# Side-chain swaps in a nanobody modelled against a CENP-V/GFA domain

An arginine on a surface loop marks the site examined here, on a CENP-V/GFA domain-containing protein from Pseudomonadota. The site also takes in a largely hydrophobic patch of strands and an acidic tail. The binder is a 119-residue nanobody. Every effect is computational: structures and outcomes come from prediction, not from an assay.

Target: MAFEANREMPPVVPCHCTQCRKWSGHFWAATSVAMADFRLVRDEGLRWFRASDTASRGFCALCGSSLSWKPDGRDRMSFSPGAVDGPTGLATGHHIFMDEAGDYCRVSDGTPHYPGDDEA

Starting nanobody: EVQLQESGGGLVQAGGSLRLSCAASGRGSGFGVMGWFRQAPGKEREFVAEITRIDGFRYYADSVKGRFTISRDNAKNTVYLQMNSLKPEDTAVYYCAAARNPFDAFAYWGQGTQVTVSS

The predicted pose of the binder on its target:
Amino acid sequence: MAFEANREMPPVVPCHCTQCRKWSGHFWAATSVAMADFRLVRDEGLRWFRASDTASRGFCALCGSSLSWKPDGRDRMSFSPGAVDGPTGLATGHHIFMDEAGDYCRVSDGTPHYPGDDEA
Amino acid sequence: EVQLQESGGGLVQAGGSLRLSCAASGRGSGFGVMGWFRQAPGKEREFVAEITRIDGFRYYADSVKGRFTISRDNAKNTVYLQMNSLKPEDTAVYYCAAARNPFDAFAYWGQGTQVTVSS
Repeated sequence: MAFEANREMPPVVPCHCTQCRKWSGHFWAATSVAMADFRLVRDEGLRWFRASDTASRGFCALCGSSLSWKPDGRDRMSFSPGAVDGPTGLATGHHIFMDEAGDYCRVSDGTPHYPGDDEA
Repeated sequence: EVQLQESGGGLVQAGGSLRLSCAASGRGSGFGVMGWFRQAPGKEREFVAEITRIDGFRYYADSVKGRFTISRDNAKNTVYLQMNSLKPEDTAVYYCAAARNPFDAFAYWGQGTQVTVSS
């Protein structure tokens, strides 16, 4: 499974919340594209899991990859930059839910770190 | 209790401009994403624009791209929508919406402000 890279992507945001850690083994990092620009190179394995009252996670049933996050009512699809083949041009912008990060996690990338949501 | 309060709606001639404001107040009102939706009579609510707090990333519906500009003042927890080259089909109630971070659904909504564009 691979996503087609698009130009209108915000900086990557790693989420360290407990659900994201359980899903990915460490944290789950994402950028996003407009729903109209969301394209998969191959989608035979794409499956959806209802992760909460307001969002679903996409994963590959063929290879097990954690791929996407879709909040209800948003016109953007969040997805793993690791699912893009080749160079992305992306960089990490900031981290959220750092208070829930695993005790094995050390982040020293110089970006802003938020204990929870990236609200003020 | 978080509140979103829109202002700046009104009546304008086609080709004109309006600037909408939405002030967020209450605990936790420094939302990670703020944006605008609109609903015309007899139509479903549709996305207009959004902007993120940390990165300032802006995203627009195709129908308004190039005519509308979203911006925010993080110190005031306020988002703005500058609407230029207005058309009669832009007539709608405009709703401010907010999400706590870029990955959340829009869970916070204002009461709406009427924009009417006359030909």

Numbering runs sequentially along each chain and follows no antibody scheme. All swaps are in the binder, and each mutant is compared with the parent, the best design up to that point.

## 1. Y59H + D104G

Binder Y59, in CDR2, rests against target A34, D75 and R76 and hydrogen-bonds to D75. Binder D104, in CDR3, makes a backbone hydrogen bond to the loop arginine, target R74, but lies near the like-charged target D117.

With Y59H + D104G, the predicted hold on the target tightens greatly, and the mutant becomes the parent. H59 keeps the tyrosine's contacts and adds a hydrogen bond to target R76. G104 keeps the backbone bond without the charge, and binder P102 now reaches target D118. The added bond and the relief of repulsion may both contribute.

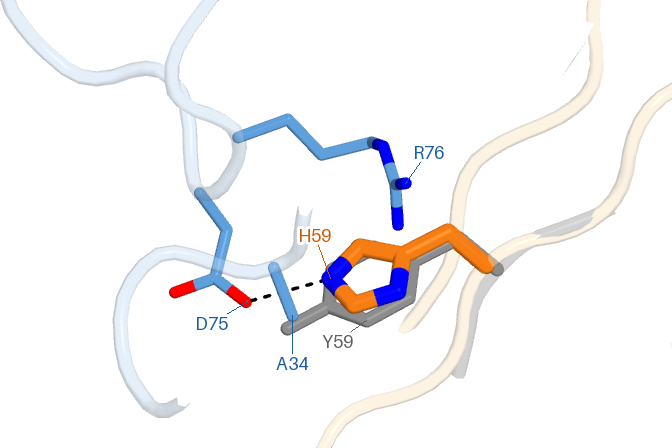
Y59H with target A34, D75 and R76, showing the old side chain in gray, the new one in orange and target residues in blue. The close-ups each come from a single predicted structure, whose polar contacts are dashed; the text goes by what most predictions agree on, which may be fewer bonds.

## 2. G32S + I54V

Binder G32, in CDR1, only grazes target D118 and E119. Binder I54, in CDR2, lies against target H94, Y114 and D118.

The bottom line is improved predicted binding, and both swaps carry forward. S32 contacts and hydrogen-bonds to target D118, while V54 keeps the isoleucine's partners. A small hydroxyl suits a carboxylate, though its effect is not separated from that of the valine.

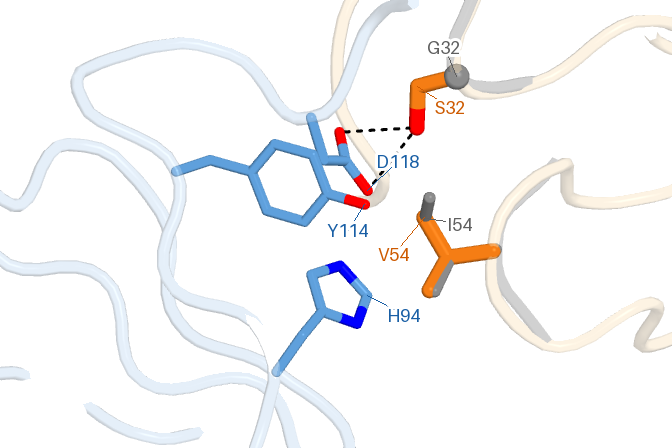
I54V and G32S with target H94, Y114 and D118.

## 3. E50R + G104D

Binder E50, in CDR2, forms a salt bridge with target R74, the residue that binder G104 engages through its backbone.

Modelled binding shows a large loss relative to the parent, which is retained. The nanobody adopts a different pose, with R50 touching target T54 and bonding to the backbone of D72, and binder D104 near the like-charged target E100. Turning R74's acidic partner into another arginine plausibly destabilizes the original arrangement.

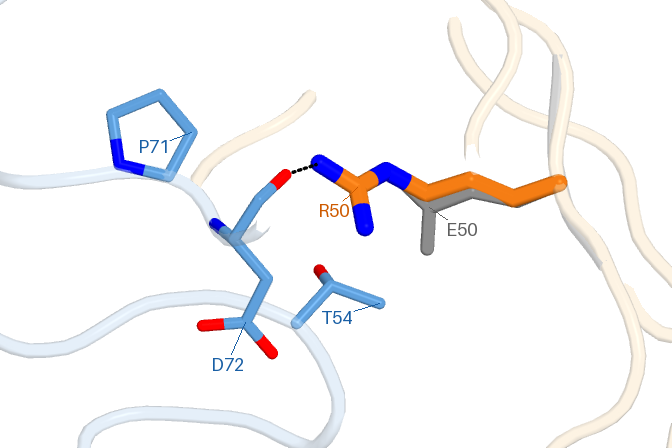
E50R with target T54, P71 and D72, the old binder overlaid on the new pose.

## 4. V54H + H59Y + G104D

Binder V54 contacts target H94, Y114 and D118. Binder H59 hydrogen-bonds to target D75 and R76, and binder G104 to target R74.

With these swaps, the computed hold loosens sharply, and the parent stays. H54 trades target D118 for P112 and hydrogen-bonds to Y114. Y59 lacks the bond to target R76, and D104 again sits near target D117. Undoing the first mutant's swaps probably accounts for part of the loss.

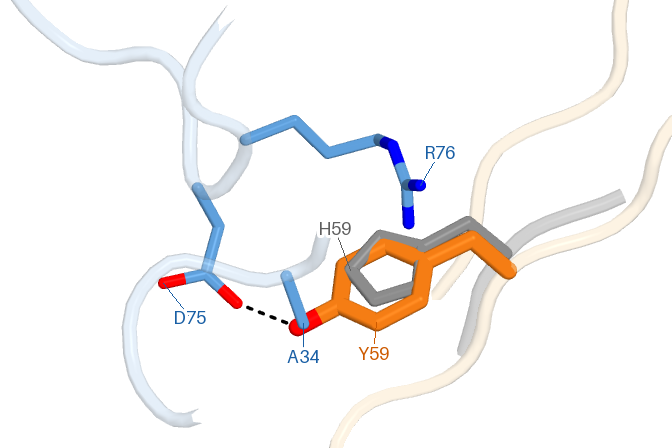
H59Y with target A34, D75 and R76.

## 5. S32D + F57Y + F106S

Binder S32 hydrogen-bonds to target D118. Binder F57, in CDR2, lies across target E8, M9, P10 and R76, and binder F106, in CDR3, leans on target R74.

The bottom line is much poorer predicted binding, so none is kept. The complex cannot be placed reliably, leaving no new contacts to interpret. An aspartate facing target D118 would be expected to repel it, and serine cannot cover an arginine as a ring does.

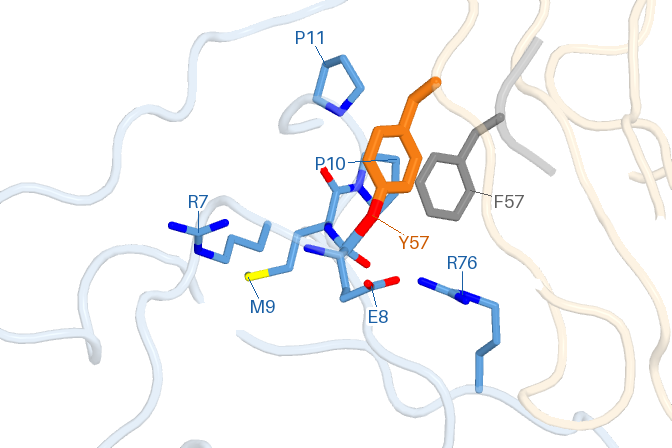
F57Y with target R7, E8, M9, P10, P11 and R76.

## 6. G30S + F57Y + H59Y

Binder G30, in CDR1, shares a backbone-to-backbone hydrogen bond with target A120. Binder F57 covers target E8 to P10 and R76, while binder H59 bonds to target D75 and R76.

The predicted result is a large loss against the parent, which stands. Binder S30 merely brushes target E119, Y57 shifts to target P10 and P11, and Y59 touches only target R76. Several anchors slip together, so no single swap can be blamed.

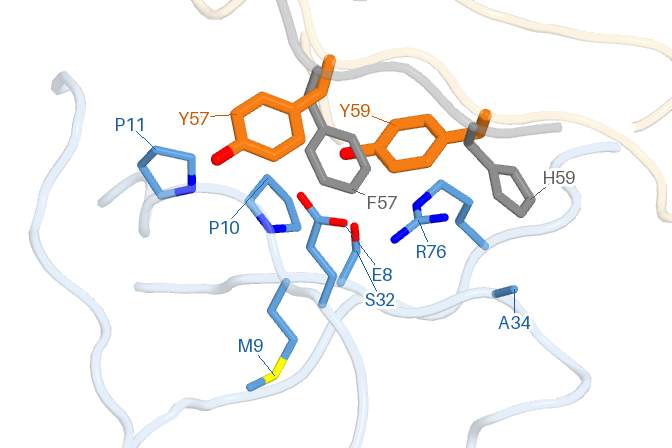
F57Y and H59Y with target E8, M9, P10, P11, S32, A34 and R76.

## 7. F57W + F103I

Binder F57 spans target E8 to P10 and R76. Binder F103, in CDR3, nestles among target V13, A30, W69, S78 and I96, with a backbone hydrogen bond to W69.

With F57W + F103I, the modelled hold loosens greatly, and the mutant is dropped. W57 preserves the old contacts, but I103 retains only target W69, while binder P102 picks up target V13. The shorter, branched side chain probably underfills the hydrophobic pocket.

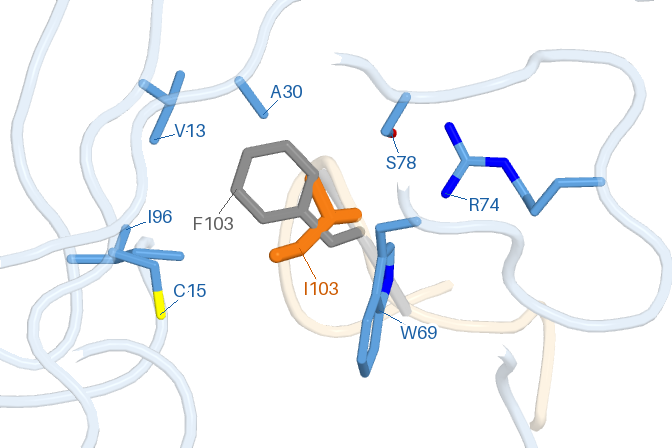
F103I with target V13, C15, A30, W69, R74, S78 and I96.

## 8. G30V + F57L + F103Y

Binder G30 bonds to the target A120 backbone, binder F57 covers target E8 to P10 and R76, and binder F103 fills the pocket beside target W69.

The bottom line is far poorer computed binding, and the parent is unchanged. No dependable pose emerges. A tyrosine hydroxyl may fit badly in the mostly nonpolar pocket, but lost glycine flexibility or the missing ring at binder position 57 could also be responsible.

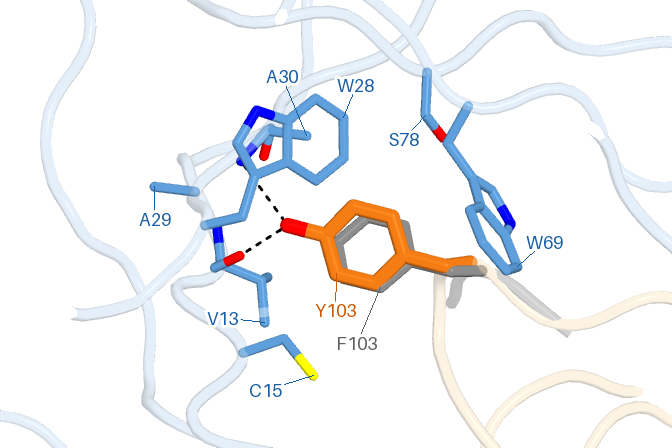
F103Y with target V13, C15, W28, A29, A30, W69 and S78.

## 9. F57L + F103W

The same two binder phenylalanines change: F57, against target E8 to P10 and R76, and F103, in the target's W69 pocket.

Predicted binding falls far below that of the parent, which is kept. The placement is again uncertain. Tryptophan may be too large for the pocket, although this mutant shares F57L with the previous one, and that swap could underlie both losses.

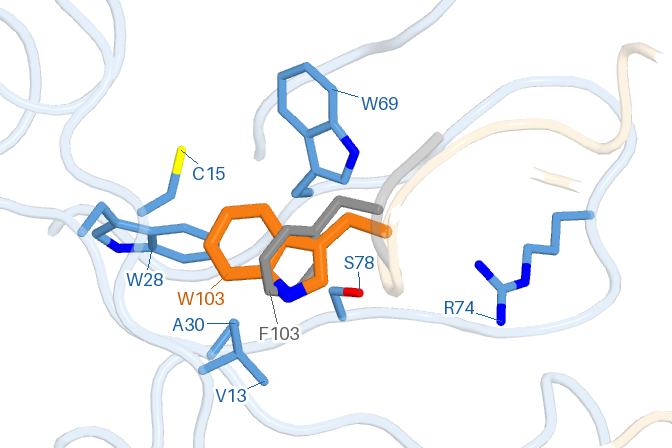
F103W with target V13, C15, W28, A30, W69, R74 and S78.

## 10. D55H + R100Q

Binder D55, in CDR2, touches target P11. Binder R100, in CDR3, contacts target D117 and forms a salt bridge with E119.

With D55H + R100Q, the predicted hold is essentially unchanged, and the parent stays. H55 keeps target P11, reaches G93 and hydrogen-bonds to H94. Q100 keeps target D117 but loses the salt bridge. Gain and loss may cancel, or neither may matter much.

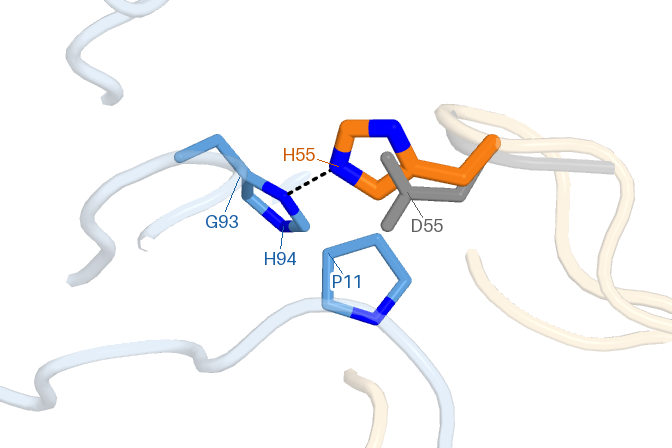
D55H with target P11, G93 and H94.

## 11. V54I + H59Y + G104D

Binder V54 sits against target H94, Y114 and D118, binder H59 bonds to target D75 and R76, and binder G104 bonds to target R74.

The bottom line is poorer modelled binding, so these reversions are discarded. I54 has the valine's partners, Y59 exchanges the target R76 bond for one to the D75 backbone, and D104 returns near target D117. Mutant 4 differs only in having histidine at binder position 54 and loses more, suggesting that an aliphatic side chain fits better there.

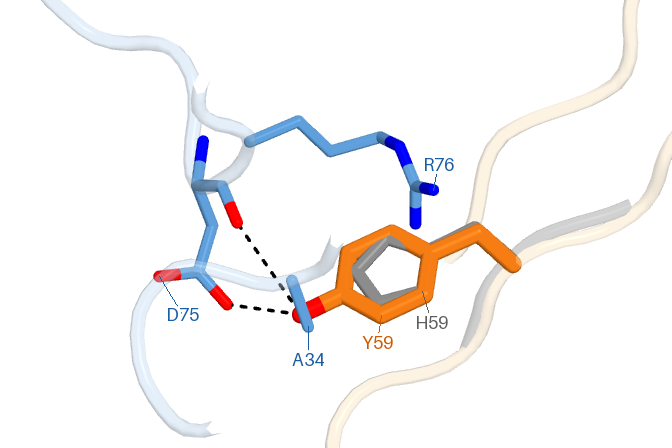
H59Y with target A34, D75 and R76.

## 12. G28R + T52R + P102V

Binder G28, in CDR1, scarcely reaches target E119, and binder T52, in CDR2, has no consistent partner. Binder P102, in CDR3, touches target D118 and makes a backbone bond to R74.

The computed result is a gain over the parent, and all three swaps carry forward. R28 forms salt bridges with target D117 and E119, and R52 lies against target P10. V102 contacts target V13 and makes backbone bonds to both R74 and D118, perhaps using the amide hydrogen that proline lacks. Binder F103 gains target C15, while binder V54 loses target D118. Charge pairing and the extra backbone bond are plausible contributors, but neither is isolated.

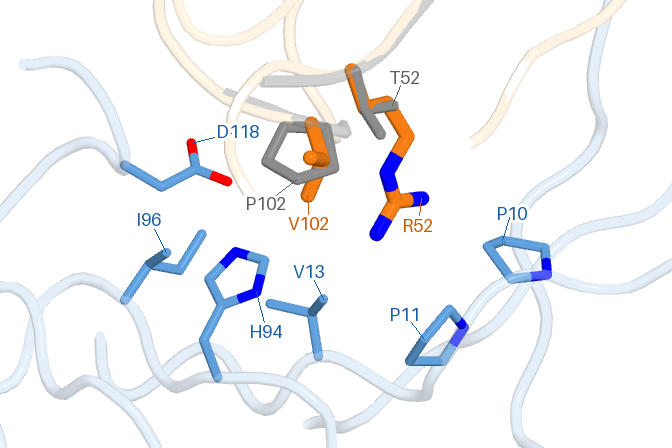
P102V and T52R with target P10, P11, V13, H94, I96 and D118.

## 13. S32N + V33L + D55P

Binder S32 hydrogen-bonds to target D118, its CDR1 neighbor V33 skims target R74, and binder D55 touches target P11.

With these swaps, the predicted hold loosens, and the parent stands. N32 and P55 preserve the old contacts, and L33 meets target R74 more fully. However, binder R53 loses target E119 and binder V54 loses target Y114, even as binder R28 adds contact with E119. The proline or the added bulk may displace CDR2.

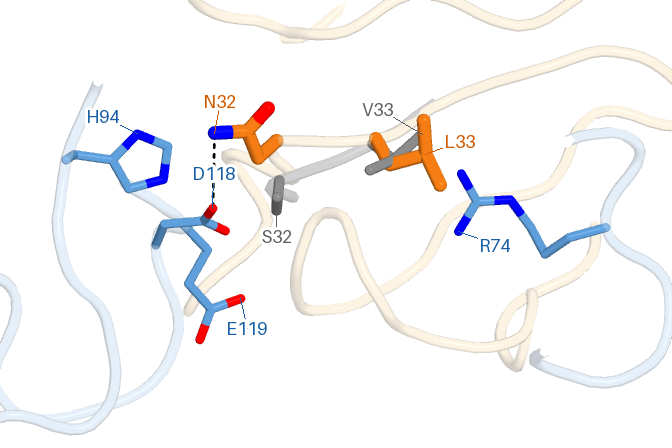
S32N and V33L with target R74, H94, D118 and E119.

## 14. N101H + G104Y

Binder N101, in CDR3, contacts target I96 and D117 and hydrogen-bonds to D117. Binder G104 makes its backbone bond to target R74.

The bottom line is weaker predicted binding, and neither swap is kept. H101 adds contact with target F97 but loses the D117 hydrogen bond, while Y104 offers only the existing backbone bond. The extra bulk apparently fails to repay the lost polar contact.

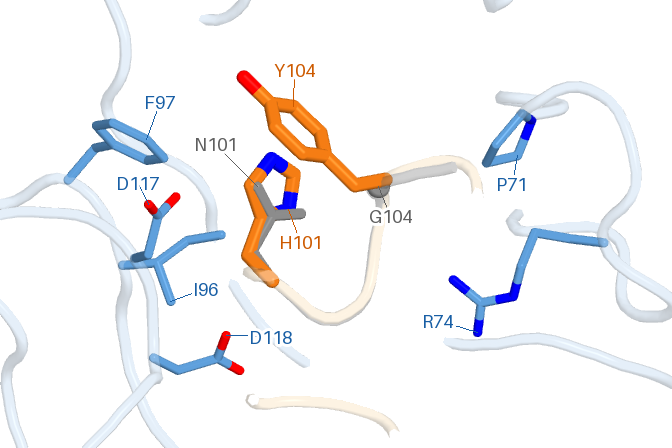
N101H and G104Y with target P71, R74, I96, F97, D117 and D118.

## 15. R53N + H59Q

Binder R53, in CDR2, hydrogen-bonds to target Y114 and the backbone of D118 and E119, and lies along E119 and A120. Binder H59 bonds to target D75 and R76.

Modelled binding shows a loss relative to the parent, which remains in place. Q59 still bonds to both partners, but N53 only grazes target A120, and binder D55 loses target P11. The likelier cause is that asparagine is too short to hold the tail.

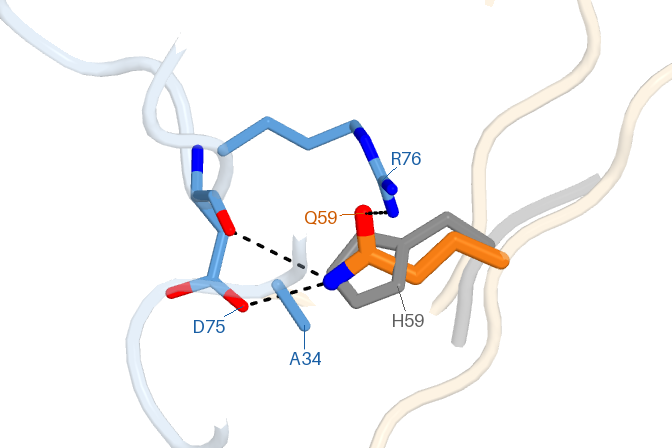
H59Q with target A34, D75 and R76.

## 16. S32G + G104D

Binder S32 hydrogen-bonds to target D118, and binder G104 bonds through its backbone to target R74.

With S32G + G104D, the computed hold is about the same, and the parent is retained. G32 gives up the hydrogen bond and D104 sits near target D117, while binder R28 adds contact with target E119. The contacts do not fully explain the tie. R28 may compensate, or these two positions may matter less than earlier mutants suggest.

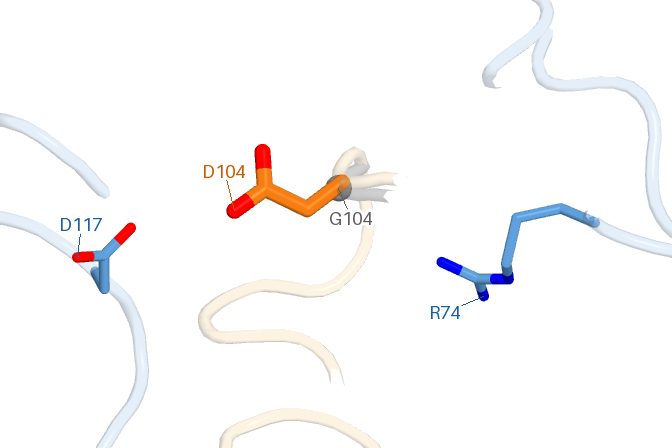
G104D with target R74 and D117.

## What the predictions favor

The best design overall is mutant 12, which carries G28R + G32S + T52R + I54V + Y59H + P102V + D104G. It has a confidently modelled interface and is predicted to bind far better than the starting nanobody.

Final nanobody: EVQLQESGGGLVQAGGSLRLSCAASGRRSGFSVMGWFRQAPGKEREFVAEIRRVDGFRHYADSVKGRFTISRDNAKNTVYLQMNSLKPEDTAVYYCAAARNVFGAFAYWGQGTQVTVSS

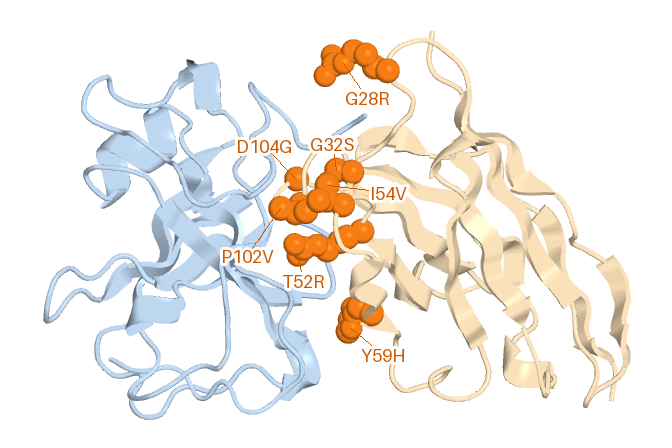
The whole final complex, with the target in pale blue, the binder in pale orange and side chains that differ from the start as orange spheres.

The predictions favor phenylalanine at binder position 103, in the pocket formed by target V13, C15, A30, W69, S78 and I96, and at binder position 57, over target E8 to P10 and R76. Every mutant replacing either does much worse, though always with other swaps present. Target R74 is best met by binder E50, the ring of F106 and backbone bonds from CDR3. Target D75 and R76 suit histidine at binder position 59, which bonds to both.

The acidic tail, target D117 to A120, favors long cationic side chains and hydrogen-bond donors, chiefly binder R28, R53 and N101, with binder G30 bonding to its end. Valine suits binder positions 54 and 102. Binder S32, R100 and G104 appear more negotiable, since each is replaced in a mutant that matches its parent.

The changes to avoid, on these predictions, are reversing the charge at binder position 50, resizing the pocket phenylalanine, shortening R53, and putting histidine at position 54 or tyrosine at position 59. Most of these preferences are inferred from combined swaps, and all await measurement.